The starting design was an 81-residue minibinder that laid two helices against a bacterial protein N-acetyltransferase of the RimJ/RimL family. All structures and binding effects described here were computed, not measured, and may be mistaken.

Target sequence: MIIRQITESDASAHLELCKTIDGESSFMLFEAGERKTTEVEHRERLHKLLASGNSVIFVAETEEGKLVGYLTAVGGEANRNKHSIYIVIGILKAFTGQRIGTKLFEALELWARTKGITRLSLGLMEPNQNAFALYSKMGFELEGRKKDVFKVDGLFVDELIMGKRLI

Starting binder sequence: SEELRRRRAEAKIDFLDAMGRYIRALNRFFRAQSRRRRGGKVSAAELRRLERRAMRLRRKFLAATDAVLYYRRLILEAESQ

The binder's first helix presented mostly nonpolar side chains to the target's helical Gln129 and Phe132, loop residues Glu126 and Pro127, and the region around Leu155. The second helix lay against the target strand from Leu142 to Arg145, with salt bridges accompanying the packing.

## Design 1: Y22Q

Y22Q was expected to reduce affinity greatly. In the first helix, the binder's Tyr22 had packed against the target's Glu126 and Pro127, whereas with glutamine no reliable binding pose emerged. Aromatic rings stack well on proline, and a flexible amide probably could not replace that flat surface.

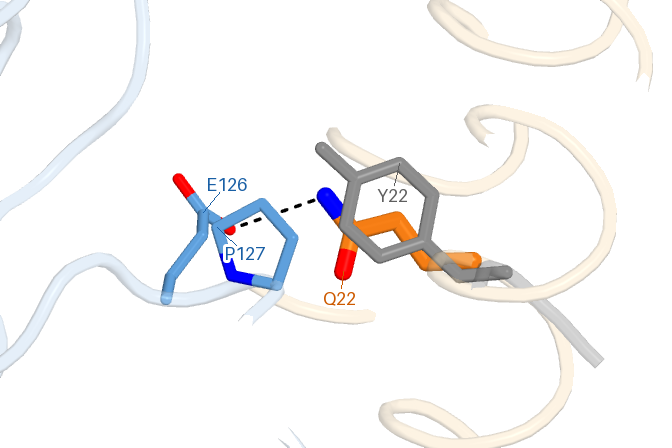
Y22Q beside target Glu126 and Pro127, with the old side chain gray, the new one orange and target residues blue. Dashes in these pictures mark polar contacts in a single prediction; some don't hold up in repeat predictions, and the text doesn't count them.

## Design 2: F29L

A large loss of affinity was also predicted for F29L. Farther along the first helix, Phe29 had rested on the target's Leu155, and the leucine variant could not be placed with confidence. Leucine is nonpolar too, so the ring's size or shape may have mattered.

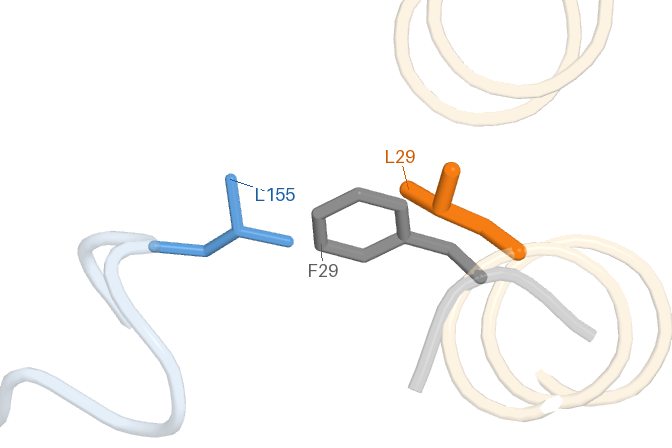
F29L and target Leu155.

## Design 3: E51K

E51K was expected to enhance affinity, and this design became the parent. Glu51, in the second helix, had packed against the target's Leu155, which lysine only grazed. The contacts did not explain the gain, though a positive charge may suit a region containing the target's Asp153 and Asp158.

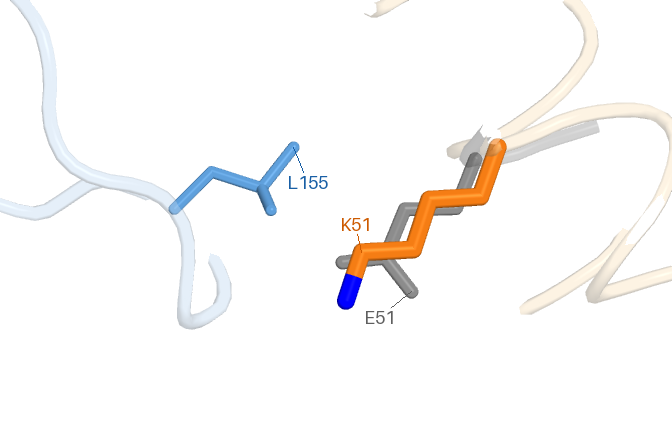
E51K and target Leu155.

## Design 4: F15M

Predicted affinity rose again with F15M, which was carried forward. Methionine kept the first helix's packing against the target's Phe132. On the second helix, Leu62 gained contact with the target's Glu126, while Thr65 packed on Leu142 and hydrogen-bonded to Arg145. The more pliable side chain may have let both helices settle closer.

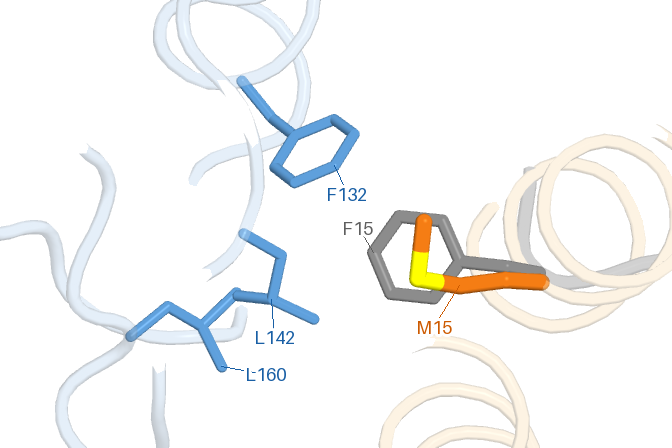
F15M with target Phe132, Leu142 and Leu160.

## Design 5: R8Q

R8Q was expected to leave affinity essentially unchanged, and the parent stayed. Arg8, near the start of the first helix, had formed a salt bridge with the target's Glu141, whereas glutamine made no lasting contact. The bridge apparently added little, as often happens when water competes for both charges.

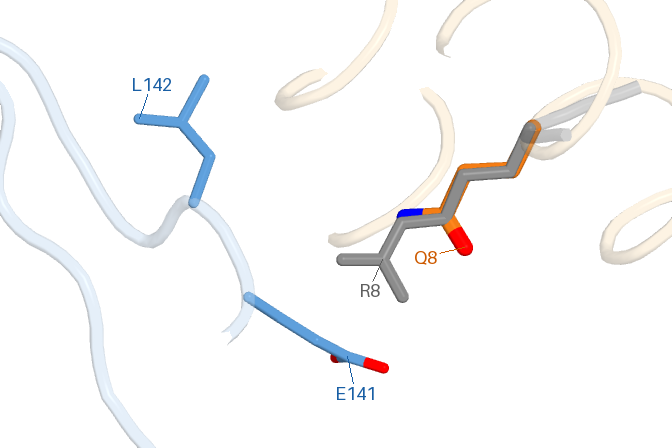
R8Q with target Glu141 and Leu142.

## Design 6: F30D/L69M

The pair F30D/L69M was expected to reduce affinity and was not kept. Phe30 had packed on the target's Asp153 and Leu155; aspartate held neither, and neighboring Phe29 also left Leu155. Met69 preserved leucine's packing along the target strand from Leu142 to Gly144, and the binder's Arg72 gained a bridge to Glu141. An acid near Asp153 was the likelier liability, although neither swap was tested alone.

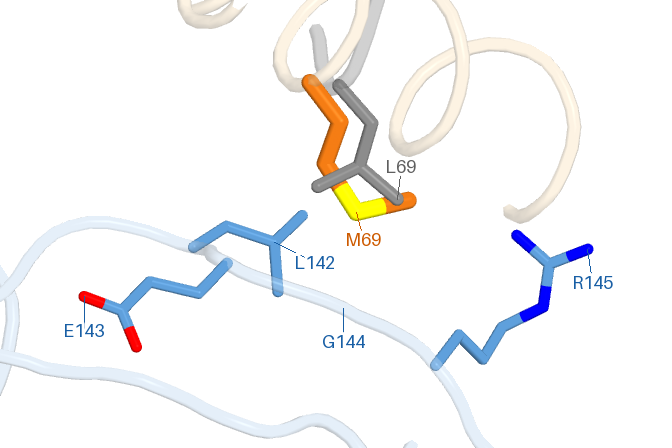
L69M with target Leu142, Glu143, Gly144 and Arg145.

## Design 7: R8Y/T65V

With R8Y/T65V, the expectation was enhanced affinity, and both swaps entered the parent. Tyr8 gave up the salt bridge and merely brushed the target's Glu141. Val65 kept threonine's packing on Leu142 but lost its hydrogen bond to Arg145, and the binder's Arg72 stopped packing on Glu143. Replacing a hydroxyl with a methyl group beside a leucine could favor burial, but the credit belonged to the pair.

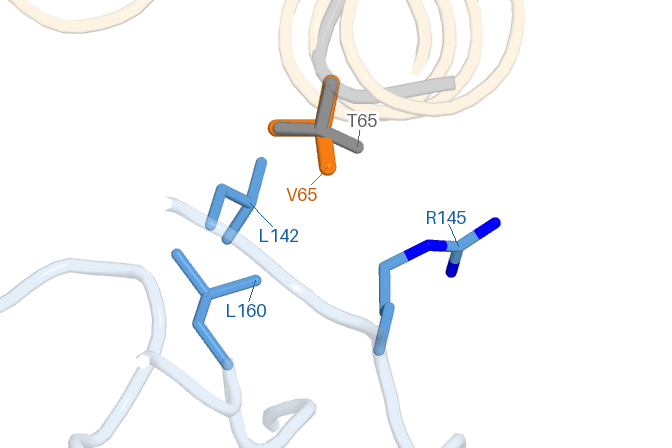
T65V with target Leu142, Arg145 and Leu160.

## Design 8: R72D

R72D lowered the predicted affinity, leaving the parent in place. Late in the second helix, Arg72 had formed a salt bridge with the target's Glu143. Aspartate lost it and sat close to Glu141, so attraction probably gave way to repulsion along this acidic strand.

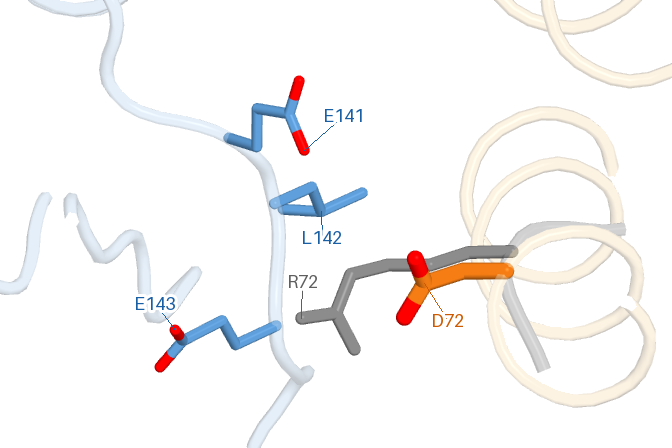
R72D with target Glu141, Leu142 and Glu143.

## Design 9: D14R/Q33R

Together, D14R/Q33R were expected to enhance affinity, and both were retained. In the first helix, position 14 made no stable target contact before or after. Gln33 had scarcely reached the target's Asp153, but the longer arginine hydrogen-bonded to its backbone. The binder's Met15 gained contact with Leu142, while Phe29 and Lys51 lost their packing on Leu155. The new bond, the added positive charge or both may have helped.

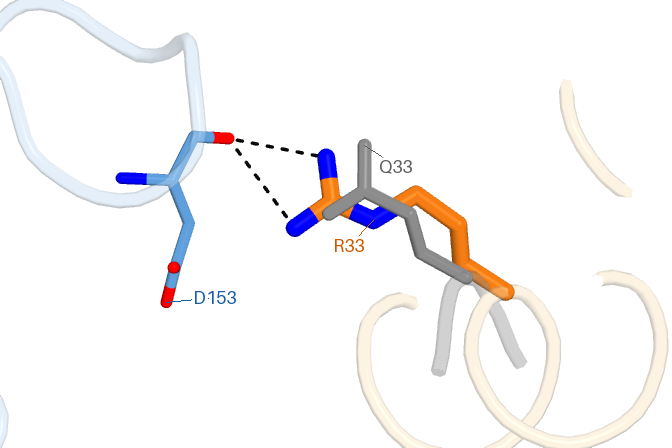
Q33R and target Asp153.

## Design 10: I23V/F30K

A further gain in affinity was expected from I23V/F30K, which became the parent. Ile23 had packed on the target's Pro127 and Gln129; the smaller valine kept only Pro127. Lys30 gave up phenylalanine's packing on Asp153 and Leu155 and just brushed the target's Ser26.

Elsewhere, the binder's Arg33 gained a salt bridge with Asp153, Tyr22 packed on Glu126 and Val65 on Leu142, while Met15 left Leu142. Position 30 evidently did not require a ring. The contrast with F30D suggested a preference for positive charge, though each came with another swap.

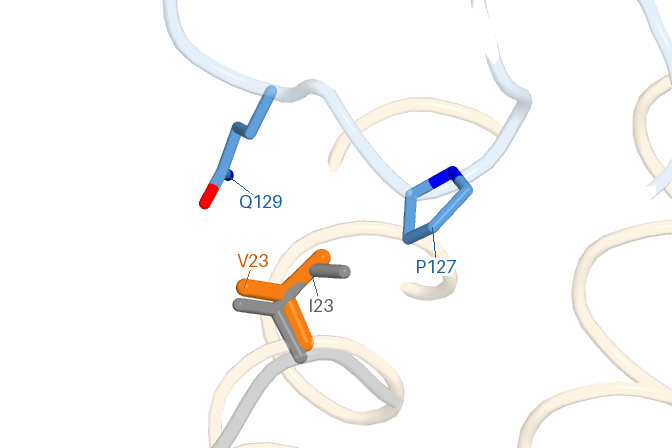
I23V with target Pro127 and Gln129.

## Design 11: M19N/D66Y

M19N/D66Y was expected to reduce affinity sharply and was discarded. Met19, in the first helix, had packed on the target's Gln129 and Phe132, and Asp66, in the second, had paired with Arg145. The variant yielded no dependable pose. Either a short polar residue in a nonpolar patch or the loss of the charge pair could have been responsible.

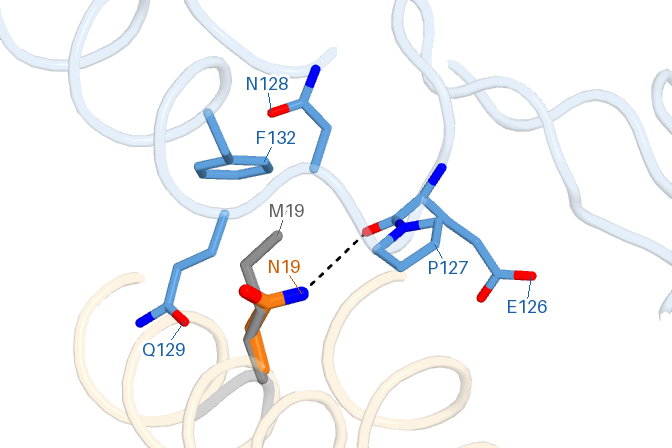
M19N with target Glu126, Pro127, Asn128, Gln129 and Phe132.

## Design 12: Y8Q/R58L

Affinity was expected to fall with Y8Q/R58L, so the parent was unchanged. Gln8 lost tyrosine's faint contact with the target's Glu141. In the second helix, Arg58 had bridged the target's Glu126 and Asp158, whereas leucine only skimmed Glu126. Since glutamine at position 8 had been tolerated earlier, losing the arginine was the more plausible cause.

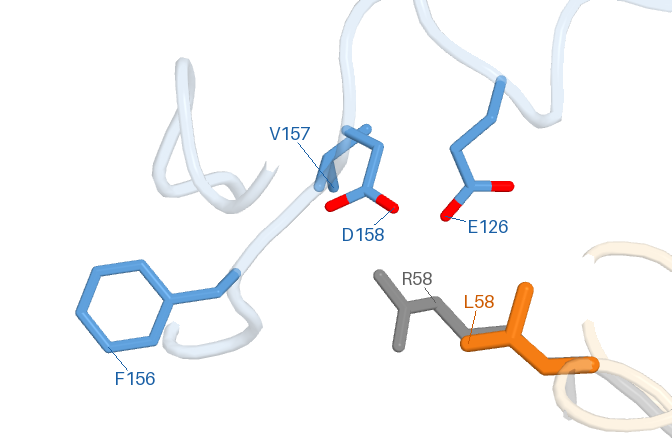
R58L with target Glu126, Phe156, Val157 and Asp158.

## Design 13: L69Y

The single swap L69Y brought a large drop in expected affinity and was dropped. Leu69 had lain across the target's Leu142, Glu143 and Gly144, but tyrosine packed only on Gly144. The binder's Arg72 also lost its bridge to Glu143 and packed on Glu141 instead. The rigid ring probably fitted poorly against the strand and disturbed its neighbor.

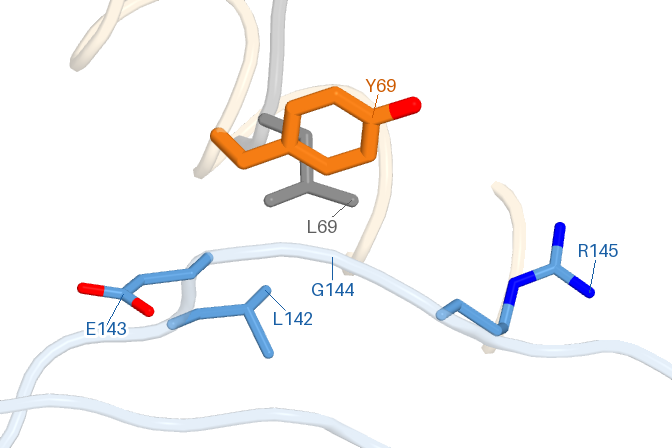
L69Y with target Leu142, Glu143, Gly144 and Arg145.

## Design 14: Y22L/L26F

Y22L/L26F was expected to reduce affinity substantially, and neither swap was kept. Tyr22 had packed on the target's Glu126 and Pro127 and hydrogen-bonded to Glu126; leucine hardly reached that glutamate. Leu26 had also packed on Pro127, but phenylalanine contacted Val152 and Leu155 instead.

The binder's Phe29 regained Leu155, and Lys30 engaged the target's Ser26 and Asp153, while Arg33 lost its salt bridge. These gains apparently could not compensate for uncovering Pro127, consistent with Y22Q.

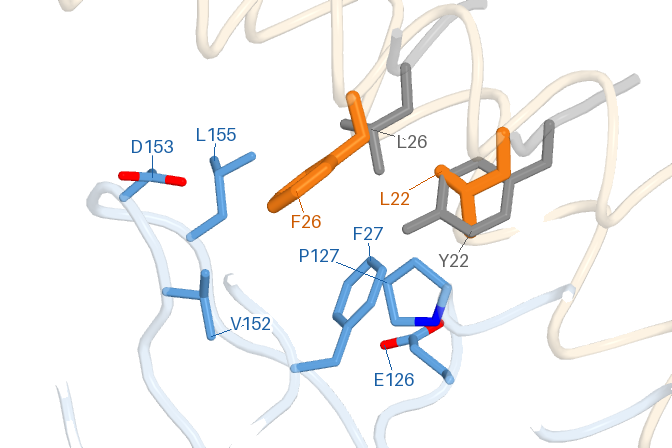
Y22L/L26F with target Phe27, Glu126, Pro127, Val152, Asp153 and Leu155.

## Design 15: K51F

For K51F, no appreciable change in affinity was expected, and lysine stayed. Phenylalanine packed on the target's Leu155, which lysine had only grazed, yet brought no benefit. The earlier gain from E51K may therefore have come from removing an acid more than from adding a base.

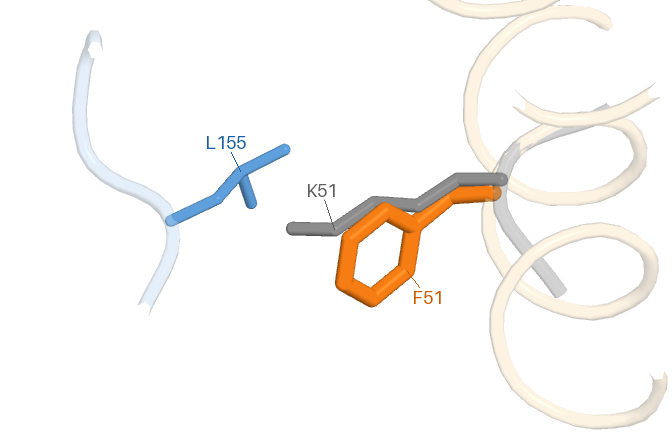
K51F and target Leu155.

## Design 16: Y8R/L62E

Much weaker binding was predicted for Y8R/L62E, which was set aside. Arg8 restored the bridge to the target's Glu141. In the second helix, Leu62 had packed on Glu126 and Arg145; glutamate kept Arg145 and paired with Lys147, but lay close to the acidic Glu126 and Asp158.

The binder's Arg58 gained a bridge to Asp148 but approached the like-charged Lys147, and Phe29 regained Leu155. Meanwhile, Tyr22 lost its hydrogen bond, Arg33 its salt bridge and Val65 its packing on Leu142. Because earlier parents had carried Arg8, crowding of negative charges around Glu62 seemed the likelier cause.

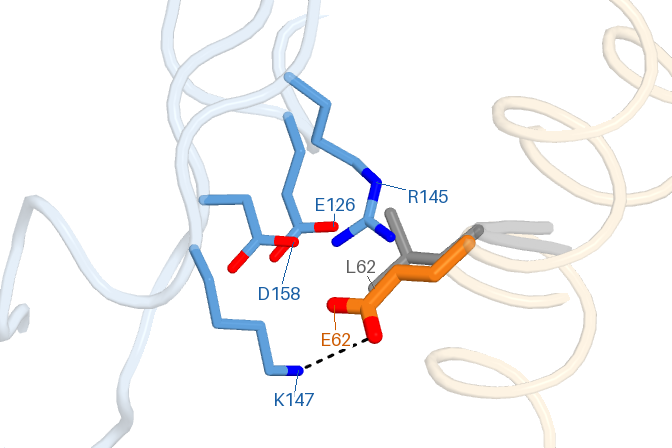
L62E with target Glu126, Arg145, Lys147 and Asp158.

## Design 17: G20S/L69H

G20S/L69H was expected to reduce affinity by a wide margin and was not adopted. In the first helix, Ser20, like glycine, barely met the target's Gln129. His69 packed on Glu143 and hydrogen-bonded to its backbone, but lost leucine's contacts with Leu142 and Gly144. As with L69Y, a ring seemed to cover the strand poorly, although a cost from serine could not be excluded.

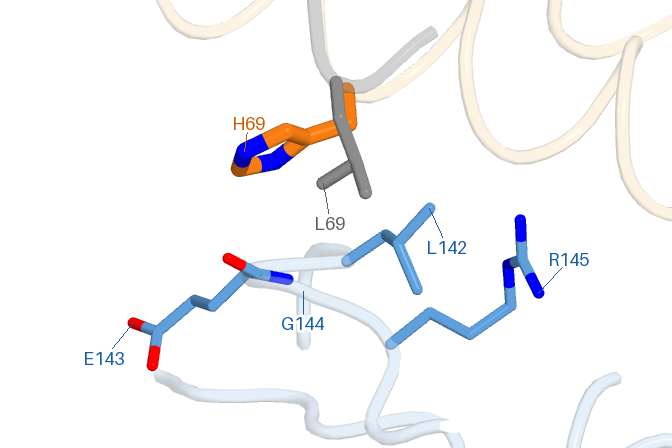
L69H with target Leu142, Glu143, Gly144 and Arg145.

## The overall best design

Design 10 was the best, carrying R8Y/D14R/F15M/I23V/F30K/Q33R/E51K/T65V. Its predicted affinity was far higher than that of the starting design, and its interface was modelled with confidence.

Final binder sequence: SEELRRRYAEAKIRMLDAMGRYVRALNRFKRARSRRRRGGKVSAAELRRLKRRAMRLRRKFLAAVDAVLYYRRLILEAESQ

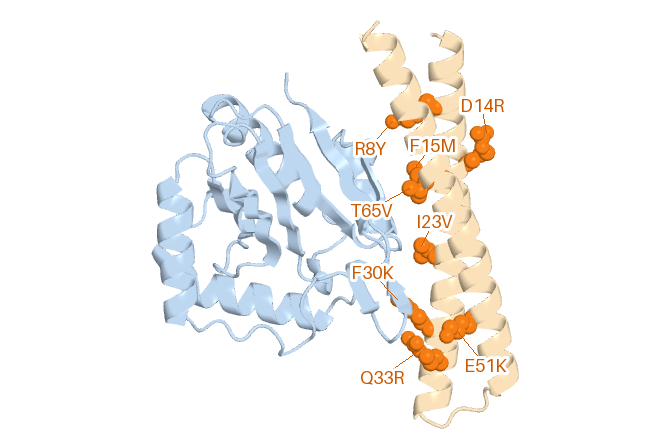
The final complex, with the target pale blue, the binder pale orange and side chains that differ from the start shown as orange spheres.

## What the target favored

The predictions favored nonpolar packing from both helices. On the first, the binder's Met15, Leu16 and Met19 covered the target's Phe132, while Tyr22, Val23 and Leu26 surrounded Pro127, with the tyrosine also hydrogen-bonding to Glu126. On the second, Phe61 and Leu62 met Glu126, and Val65, Val68 and Leu69 gathered at Leu142. Phenylalanine was preferred to leucine at position 29, though its contact with Leu155 did not persist.

Around this packing, the favored charges complemented the target: the binder's Arg33 faced Asp153, Arg58 faced Glu126 and Asp158, Arg72 faced Glu143, and Asp66 faced Arg145. Position 8 did not need its salt bridge, and position 51 accepted lysine or phenylalanine.

The predictions argued against losing the tyrosine at binder position 22, placing a ring at 69, or putting acids at 51 and 72. Paired swaps suggested, less firmly, avoiding acids at 30 and 62 and keeping Met19, Arg58 and Asp66. New polar contacts did not appear to repay the loss of packing on the target's Pro127 or Leu142.